The target was an N-acetyltransferase from Bacteroidota, possibly one domain of the protein.

Target sequence: MSIVTKFALATDESIDMLLKLVHELVIEKYSQVLNSQQLQEYIEKYYSPKYFVSEMNSMSNQSLMVYADNVAVGYARVTSRGKVPELLNDKRVVRIADFSILQSFMKPDVQESLWQKCFSVCKYVDAIWINEYQKNPILEFFESKGFLSKAGTFELDEIPLPSVCMIYQNSLK

Starting nanobody, numbered sequentially along the chain: QLQLVESGGGLVQAGGSMRLSCAASRNIISMVMGWHRQAPGKQRELVAKIIGNLTNYADSVKGRFTISRDNTKNTVYLQMNSLKVEDTAVYYCAALDMETGELYWGQGTQVTVSS

Predicted structure:
Amino acid sequence: MSIVTKFALATDESIDMLLKLVHELVIEKYSQVLNSQQLQEYIEKYYSPKYFVSEMNSMSNQSLMVYADNVAVGYARVTSRGKVPELLNDKRVVRIADFSILQSFMKPDVQESLWQKCFSVCKYVDAIWINEYQKNPILEFFESKGFLSKAGTFELDEIPLPSVCMIYQNSLK
Amino acid sequence: QLQLVESGGGLVQAGGSMRLSCAASRNIISMVMGWHRQAPGKQRELVAKIIGNLTNYADSVKGRFTISRDNTKNTVYLQMNSLKVEDTAVYYCAALDMETGELYWGQGTQVTVSS
């Protein structure tokens, strides 16, 4: 199985495939914590064609796609946007957001490929943060990469679900 | 404040090559740098972006255009090969400061591709 992660931009040729993938990812990620109406509203707001194209092509976002045997199976966004944790207000930070892989392709080498490309974008910052709903299985993965949970009460920026904020601090001189 | 100044535009025949430069007024090593273009009557569109050594291209230019940077000169380049009439536009350099989230634009340089 050939696994590769690439940067992505939304184009006329790629947008239908990208939207299909991210809709599936969002459904798999949130279907156990949102009802159908909440999920539909979330997709219409953040993954409509217009909005998603604008976000993917924004200089504020670096979008990454992981492929297995030339089929797109996962997505992540490295972003300078979001409600930065107070501890990090003085620092150069980015968020890894939307880090997700289709369940049928959720294997260590697929996760590692997506992670390594995300991390390569983040070499120039002081810290990386994530904000994921409570009990999301991805939290254990980020712990294994050296992210540490921040004490306190958190909610997702995009949906008011209780969440866990985790921080990875680069050792810079 | 960050100032960006593009240069290298002009008139070129289809099939030709051209190199654009973008000089920044200060260090760009921690910035996302990009090239956008705006054809007459159309919206400004992203052409290419670079962070560190990682590059990304619009499908319409992939394989023909190459973005690069020289951090010692605070300069970003766009090498444009196999130019088409459809590449005619004003080309803008952009910089995103990853520390502040601020986006800076140059004044643009005209590229005209004649058949």
């Amino acid at each position: 199985m050939s696994i590769v992660t690439k940067f992505a931009l939304a184009t006329d040729e790629s947008i239908d495939m990208l939207l299909k993938l991210v809709h599936e990812l969002v459904i798999e990620k949130y279907s156990q914590v949102l009802n159908s109406q909440q999920l539909q509203e979330y997709i219409e707001k953040y993954y409509s064609p217009k909005y998603f194209v604008s976000e993917m092509n924004s200089m504020s976002n670096q979008s990454l796609m992981v492929y297995a045997d030339n089929v797109a199976v996962g997505y992540a966004r490295v972003t300078s946007r979001g409600k930065v944790p107070e501890l990090l207000n003085d620092k150069r930070v980015v968020r890894i957001a939307d880090f997700s892989i289709l369940q049928s392709f959720m294997k260590p080498d697929v996760q590692e490929s997506l992670w390594q490309k995300c991390f390569s974008v983040c070499k120039y910052v002081d810290a990386i943060w994530i904000n994921e709903y409570q009990k999301n299985p991805i939290l254990e993965f980020f712990e294994s990469k050296g992210f540490l949970s921040k004490a306190g009460t958190f909610e997702l920026d995009e949906i008011p679900l209780p969440s866990v904020c985790m921080i990875y601090q680069n050792s810079l001189k | 404040q960050l100032q960006l100044v593009e240069s290298g535009g002009g008139l070129v025949q289809a099939g030709g090559s051209m190199r654009l430069s973008c000089a920044a007024s200060r260090n760009i090593i921690s910035m996302v740098m990009g090239w956008h273009r705006q054809a007459p009557g159309k919206q400004r569109e992203l052409v290419a972006k670079i962070i560190g050594n990682l590059t990304n291209y619009a499908d319409s230019v992939k394989g023909r255009f190459t973005i690069s940077r020289d951090n010692t000169k605070n300069t970003v380049y766009l090498q444009m090969n196999s130019l088409k009439v459809e590449d005619t536009a004003v080309y803008y350099c952009a910089a995103l400061d990853m520390e502040t989230g601020e986006l800076y634009w140059g004044q643009g340089t005209q590229v005209t591709v004649s058949s």

All structures and outcomes described here came from computational prediction, and none was measured in an experiment.

The first mutant changed binder Tyr57 to Pro in CDR2 and Gly101 to Asp in CDR3. Tyr57 had grazed target Leu9, and Gly101 had made no consistent contact. The pair was predicted to boost binding greatly and became the working design. Pro57 remained peripheral, whereas Asp101 hydrogen-bonded to target Ser60 and Ser80 and rested against the latter. Pairing a carboxylate with serine hydroxyls plausibly helped, although neither substitution was tested alone.

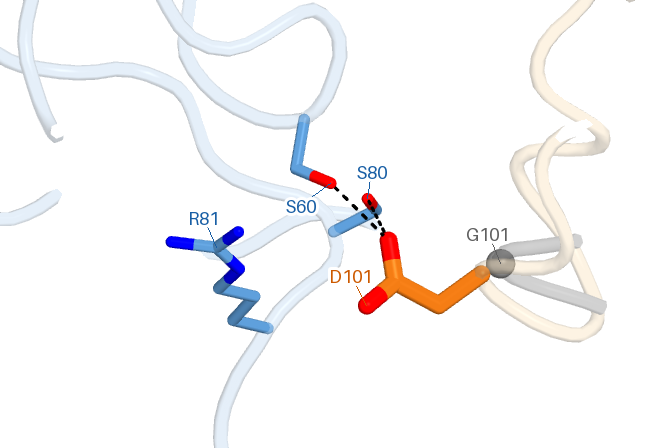
Gly101 to Asp beside target Ser60, Ser80 and Arg81, with the old residue in gray, the new one in orange and the target residues in blue. The close-ups each come from a single predicted structure, whose polar contacts are dashed; the text counts only contacts that most of the models share.

Pro57 to Ile was combined with Ala94 to Arg. The outgoing residues had lightly touched target Leu9 and Met59, respectively. This mutant was predicted to diminish binding severely and was set aside. No reliable complex was modelled, so contacts could not explain the loss, though a long, charged arginine may have fitted poorly at the base of CDR3.

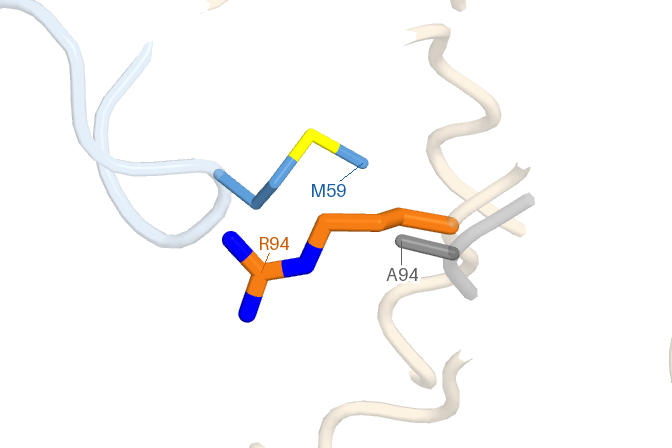
Ala94 to Arg, shown with target Met59.

Ser30 to Thr, Val32 to Thr, Thr55 to Arg and Asp101 to Leu were made together. Ser30 had skimmed target Arg92 and Tyr124, Val32 had lain against Met59, Thr55 had grazed Phe7, and Asp101 had bonded to Ser60 and Ser80. The set was predicted to diminish binding sharply and was dropped. Thr32 kept its contact, but Leu101 lost the hydrogen bonds, and binder Met98 left target Val125. Leucine's inability to pair with the serines was one possible cause.

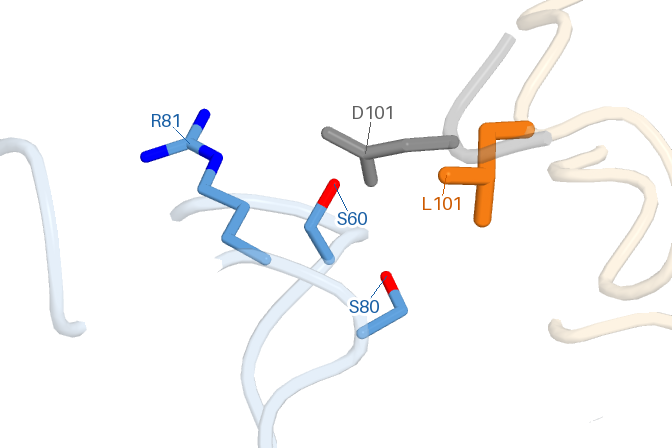
Asp101 to Leu near target Ser60, Ser80 and Arg81.

Asn56 to Ala shortened a CDR2 residue that had contacted target Phe7 and Leu9. By itself, it was predicted to boost binding substantially, and it joined the working design. Ala56 retained the Phe7 contact. Elsewhere, binder Asp59 was no longer close to the like-charged target Glu13, and binder Lys49 lost a hydrogen bond to the backbone of target Ser58. A methyl group probably suited this hydrophobic patch better than an amide, which is costly to remove from water, and reduced repulsion may also have helped.

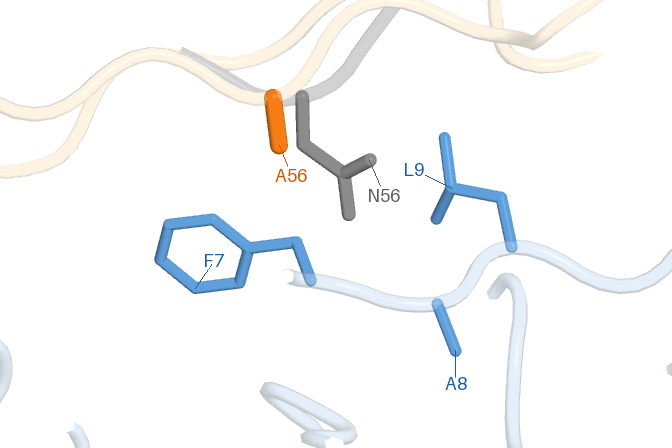
Asn56 to Ala beside target Phe7, Ala8 and Leu9.

The next mutant carried Ser30 to Trp, Thr55 to Ile, Ala95 to Lys and Glu99 to Asp. The first three positions had made only glancing contacts, while Glu99 had lain against target Lys91 and Arg92, near Asp90. Predicted to diminish binding heavily, the combination was not kept. Trp30 settled against target Tyr124, but Asp99 scarcely reached the basic pair, Lys95 found no steady partner, and binder Leu54 left target Ser120. Any benefit from the aromatic contact was apparently outweighed.

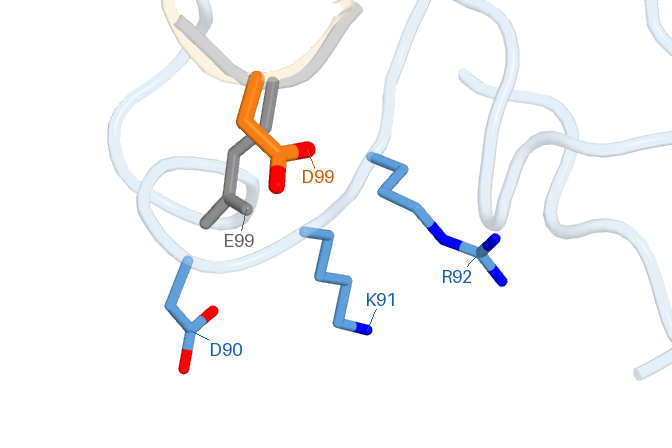
Glu99 to Asp with target Asp90, Lys91 and Arg92.

Met33 to Ile and Thr55 to Ile altered residues that had only brushed target Met59 and Phe7, respectively. Together they were predicted to diminish binding greatly, and the working design stood. Both isoleucines made similarly faint contacts, so the interface offered no clear explanation. An effect on the nanobody's own conformation was possible.

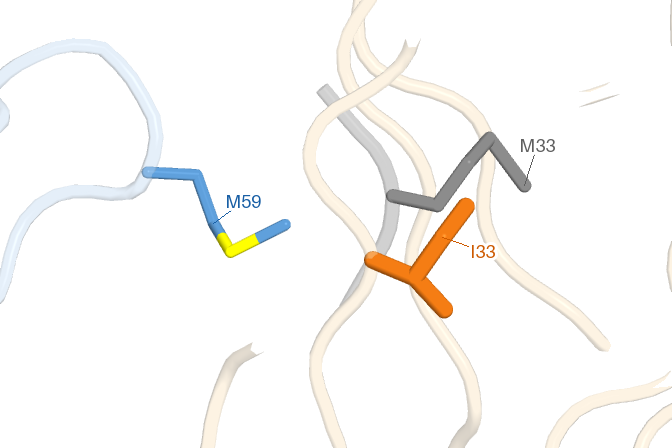
Met33 to Ile next to target Met59.

Leu54 to Ile was tested alone, at a CDR2 position nestled among target Phe7, Ser120 and Val121. It was predicted to diminish binding markedly and was discarded. Ile54 still met Phe7 and Ser120 but no longer reached Val121. Because isoleucine has the same size as leucine but branches nearer the backbone, the result suggested that shape mattered here beyond hydrophobicity.

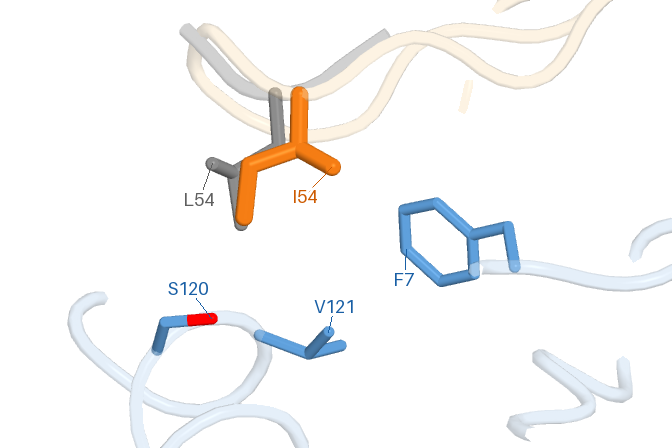
Leu54 to Ile among target Phe7, Ser120 and Val121.

Thr55 to Phe was paired with Asp101 to Thr. In the working design, Thr55 grazed target Phe7, while Asp101 supplemented its serine hydrogen bonds with a salt bridge to target Arg81. The mutant was predicted to diminish binding strongly and was rejected. The nanobody shifted, leaving Thr101 against target Val94 and Phe55 faintly touching Leu9 and Thr11. Binder Lys49 gained other contacts but lost its bond to target Gln62. The new contacts apparently did not compensate for the polar ones lost.

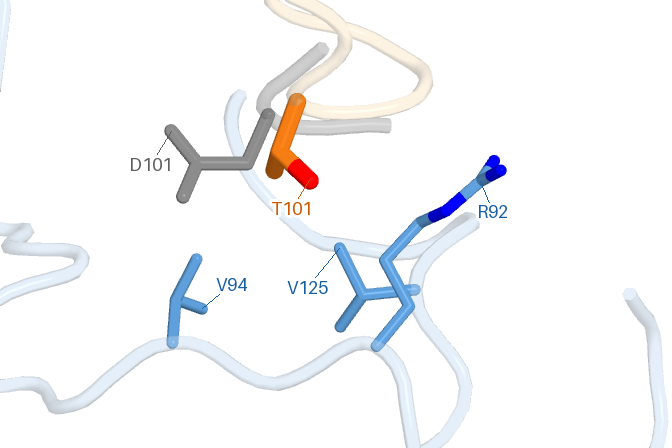
Asp101 to Thr with target Arg92, Val94 and Val125, the old binder superimposed on the new pose.

Ala56 to Asn and Pro57 to Tyr restored starting residues near target Phe7 and Leu9. They came with Glu99 to Leu and Asp101 to Ala, replacing acids that had engaged target Lys91 and Arg92, and Ser60, Ser80 and Arg81, respectively. These substitutions were predicted to diminish binding greatly, and none was retained. Leu99 lay along target Asp90 to Arg92, Ala101 had no lasting contact, Asn56 met Phe7 and Leu9, and binder Asp59 again approached target Glu13. The loss was consistent with the earlier preference for Ala56, perhaps compounded by the missing bonds at position 101.

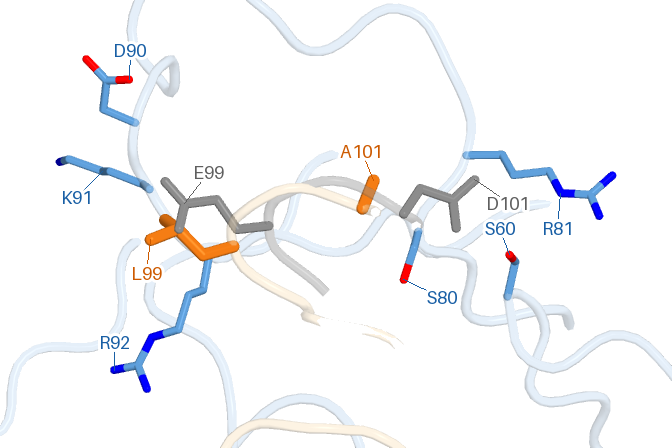
Glu99 to Leu and Asp101 to Ala with target Ser60, Ser80, Arg81, Asp90, Lys91 and Arg92.

Val32 to Pro and Gly52 to Val followed. Val32 had rested on target Met59, and Gly52 had just reached Tyr124. Predicted binding was essentially unchanged, so the working design was kept. Pro32 met target Gln62 and Val52 met Lys123 and Tyr124, but binder Leu54 left target Ser120 and Val121, and binder Asp101 lost its salt bridge. Gains and losses may have cancelled.

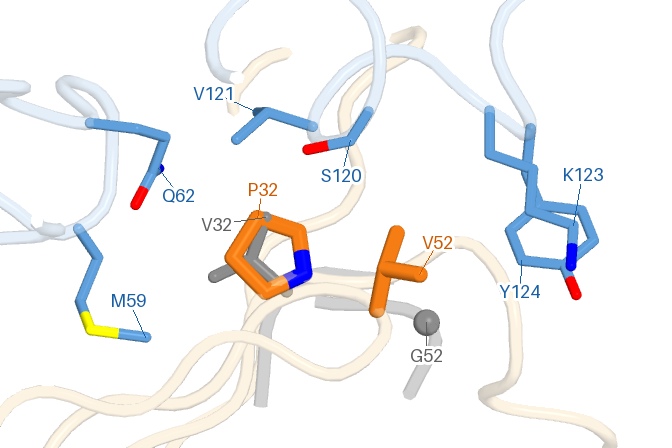
Val32 to Pro and Gly52 to Val with target residues including Met59, Gln62, Lys123 and Tyr124.

Lys49 to His and Ile51 to Gln both fell in CDR2. Lys49 had lain along target Met59 while hydrogen-bonding to the Asn61 backbone and to Gln62, and Ile51 had contacted target Phe7 and Gln62. The pair was predicted to diminish binding severely and was abandoned. The nanobody could not be placed with confidence. Histidine may have lacked lysine's reach, and glutamine may have been too polar beside Phe7, but the effects were not separable.

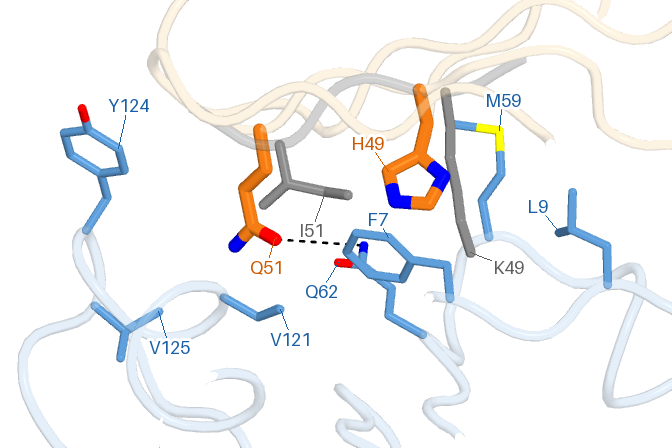
Lys49 to His and Ile51 to Gln with target residues including Phe7, Leu9, Met59 and Gln62.

Ser30 to Glu and Thr55 to Tyr enlarged two rim residues, the first near target Arg92 and Tyr124 and the second near Phe7. They were predicted to diminish binding by a wide margin and were not adopted. Glu30 formed a salt bridge with Arg92 and leaned on Tyr124, while Tyr55 stayed marginal. Binder Asp101 lost its bridge to target Arg81, though that trade did not clearly account for so large a decline.

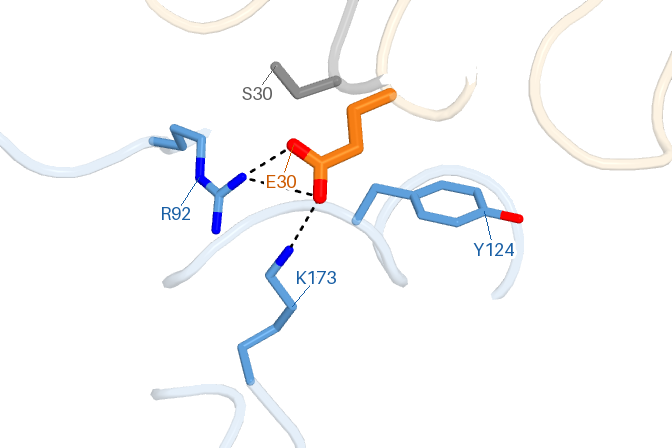
Ser30 to Glu beside target Arg92, Tyr124 and Lys173.

Another mutant combined Thr55 to Met, at the edge of target Phe7, with Asp101 to Glu, at the site formed by target Ser60, Ser80 and Arg81. It was predicted to diminish binding steeply, leaving the working design in place. Glu101 bonded to both serines but lacked the salt bridge, and Met55 added no contact. The longer acid may have positioned its charge less well, although the methionine could also have been responsible.

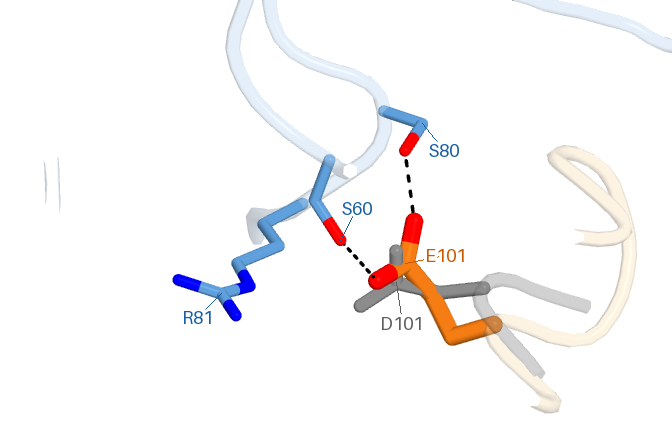
Asp101 to Glu with target Ser60, Ser80 and Arg81.

Ser30 to Asp, Val32 to Leu, Leu54 to Phe and Met98 to Ile were introduced at once. Ser30 had been peripheral, Val32 had contacted target Met59, Leu54 had met Phe7, Ser120 and Val121, and Met98 had met Val94. The mutant was predicted to diminish binding drastically and was dropped. It yielded no dependable binding geometry, so crowding by the larger residues at positions 32 and 54 remained conjecture.

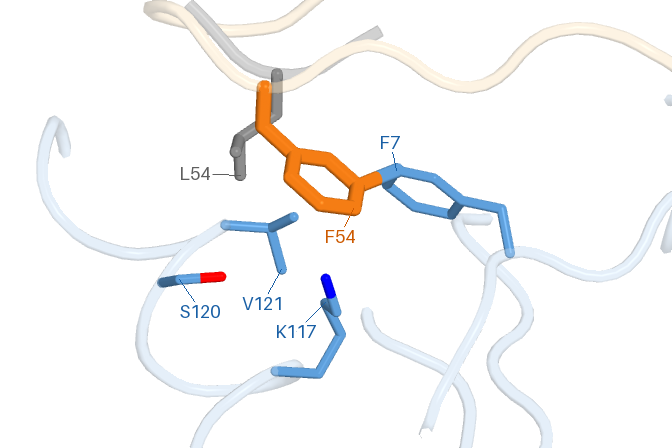
Leu54 to Phe with target Phe7, Lys117, Ser120 and Val121.

Met33 to Asp accompanied Asp101 to Phe. Met33 had grazed target Met59, and Asp101 had held target Ser60, Ser80 and Arg81. The pair was predicted to diminish binding, plainly but less steeply than the preceding mutant, and was not kept. In a shifted pose, Phe101 lay among target Gln62, Val78, Thr79, Ser80 and Val94, while binder Lys49 lost its bond to Gln62 and binder Leu54 left target Phe7. The site seemed able to house a ring, but lost hydrogen bonds or the new charge at position 33 may have cost more.

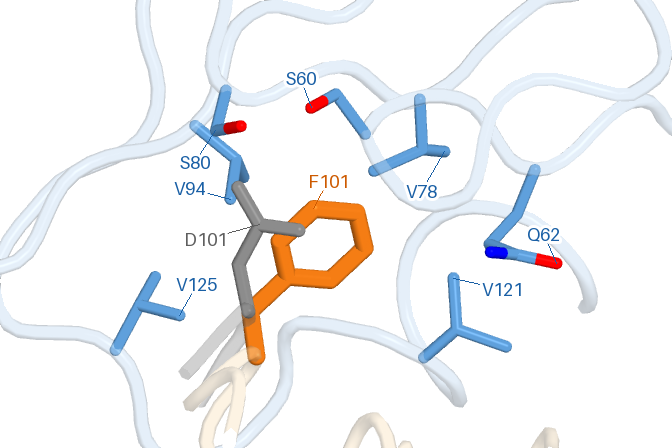
Asp101 to Phe with target residues including Gln62, Val78, Ser80 and Val94, the old binder superimposed on the new pose.

Lys49 to Val, made alone, removed the side chain that had engaged target Met59, Asn61 and Gln62. It was predicted to diminish binding severely and was rejected. No credible pose emerged. Together with the histidine mutant, this suggested that the position needed both lysine's long aliphatic stem and its terminal hydrogen-bond donor.

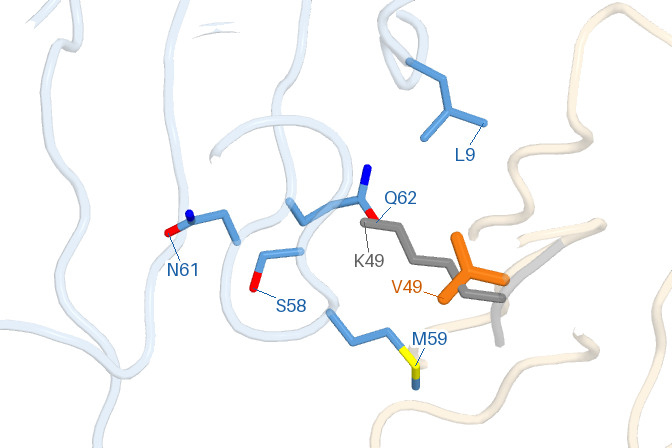
Lys49 to Val with target Leu9, Ser58, Met59, Asn61 and Gln62.

Gly52 to His added a side chain where the binder had only skimmed target Tyr124. The substitution was predicted to leave binding about the same and was not carried forward. His52 hydrogen-bonded to the backbones of target Ser120 and Val121 and contacted Val121, Lys123 and Tyr124. As in the Val52 mutant, binder Leu54 lost Ser120 and Val121, suggesting that a side chain here gained contacts at its neighbour's expense.

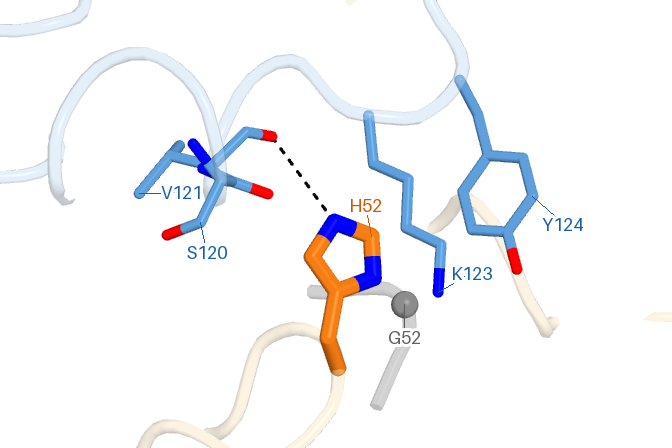
Gly52 to His beside target Ser120, Val121, Lys123 and Tyr124.

Met33 to Phe, Ile51 to Leu, Glu99 to Gly and Asp101 to Tyr were combined. Met33 had brushed target Met59, Ile51 had contacted Phe7 and Gln62, Glu99 had lain against Lys91 and Arg92, and Asp101 had bonded to Ser60, Ser80 and Arg81. The mutant was predicted to boost binding and became the working design. The pose shifted, and Tyr101 sat among target Gln62, Val78, Ser80 and Val94, hydrogen-bonding to the Ser60 and Val78 backbones. Gly99 formed main-chain hydrogen bonds with target Val121 and Tyr124, Leu51 kept Phe7, and Phe33 stayed peripheral. Binder Lys49 gained contacts, while Leu54 left target Ser120 and Val121. Tyrosine may have united phenylalanine's packing with polar anchoring, and glycine may have let the loop approach closely, but no substitution was isolated.

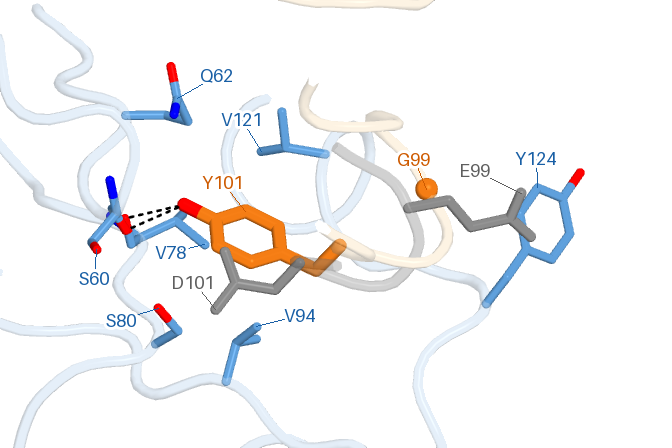
Asp101 to Tyr and Glu99 to Gly with target Ser60, Gln62, Val78, Ser80, Val94, Val121 and Tyr124, the old binder superimposed on the new pose.

This mutant was the best overall, with a confidently modelled interface and predicted binding far above that of the start. It carried Phe33, Leu51, Ala56, Pro57, Gly99 and Tyr101.

Final sequence: QLQLVESGGGLVQAGGSMRLSCAASRNIISMVFGWHRQAPGKQRELVAKILGNLTAPADSVKGRFTISRDNTKNTVYLQMNSLKVEDTAVYYCAALDMGTYELYWGQGTQVTVSS

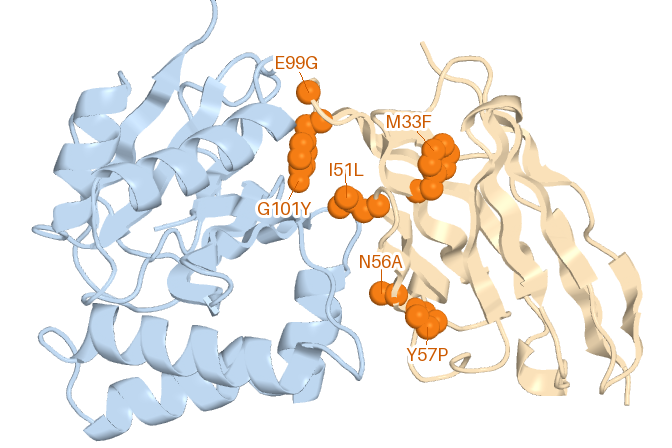
The final complex, with the target in pale blue, the binder in pale orange and side chains that differ from the start as orange spheres.

Overall, the predictions favored a binder anchored through CDR2 and CDR3. Binder Lys49 supplied a long hydrogen-bond donor to the target stretch from Asn57 to Gln62, with binder Val32, His36 and Leu103 gathered around target Met59. The hydrophobic patch at target Phe7 and Leu9 suited nonpolar partners: leucine or isoleucine at binder position 51, leucine at 54 and a small alanine at 56. Position 101 fared best with a well-placed hydrogen-bonding group, either aspartate or, alongside Gly99 in the shifted pose, tyrosine. In that pose, binder Met98 covered target Phe7 and Val121, and binder Lys62 and Glu102 formed salt bridges with target Asp12 and Arg92, respectively.

The predictions disfavored replacing Lys49, reshaping Leu54 and restoring Asn56. Mutants with Leu, Thr, Ala, Glu or Phe at position 101, or with any replacement of Thr55, also lost ground, although always in company with other substitutions. Added contacts at position 52 brought no predicted gain, so a new contact was best judged together with those it displaced.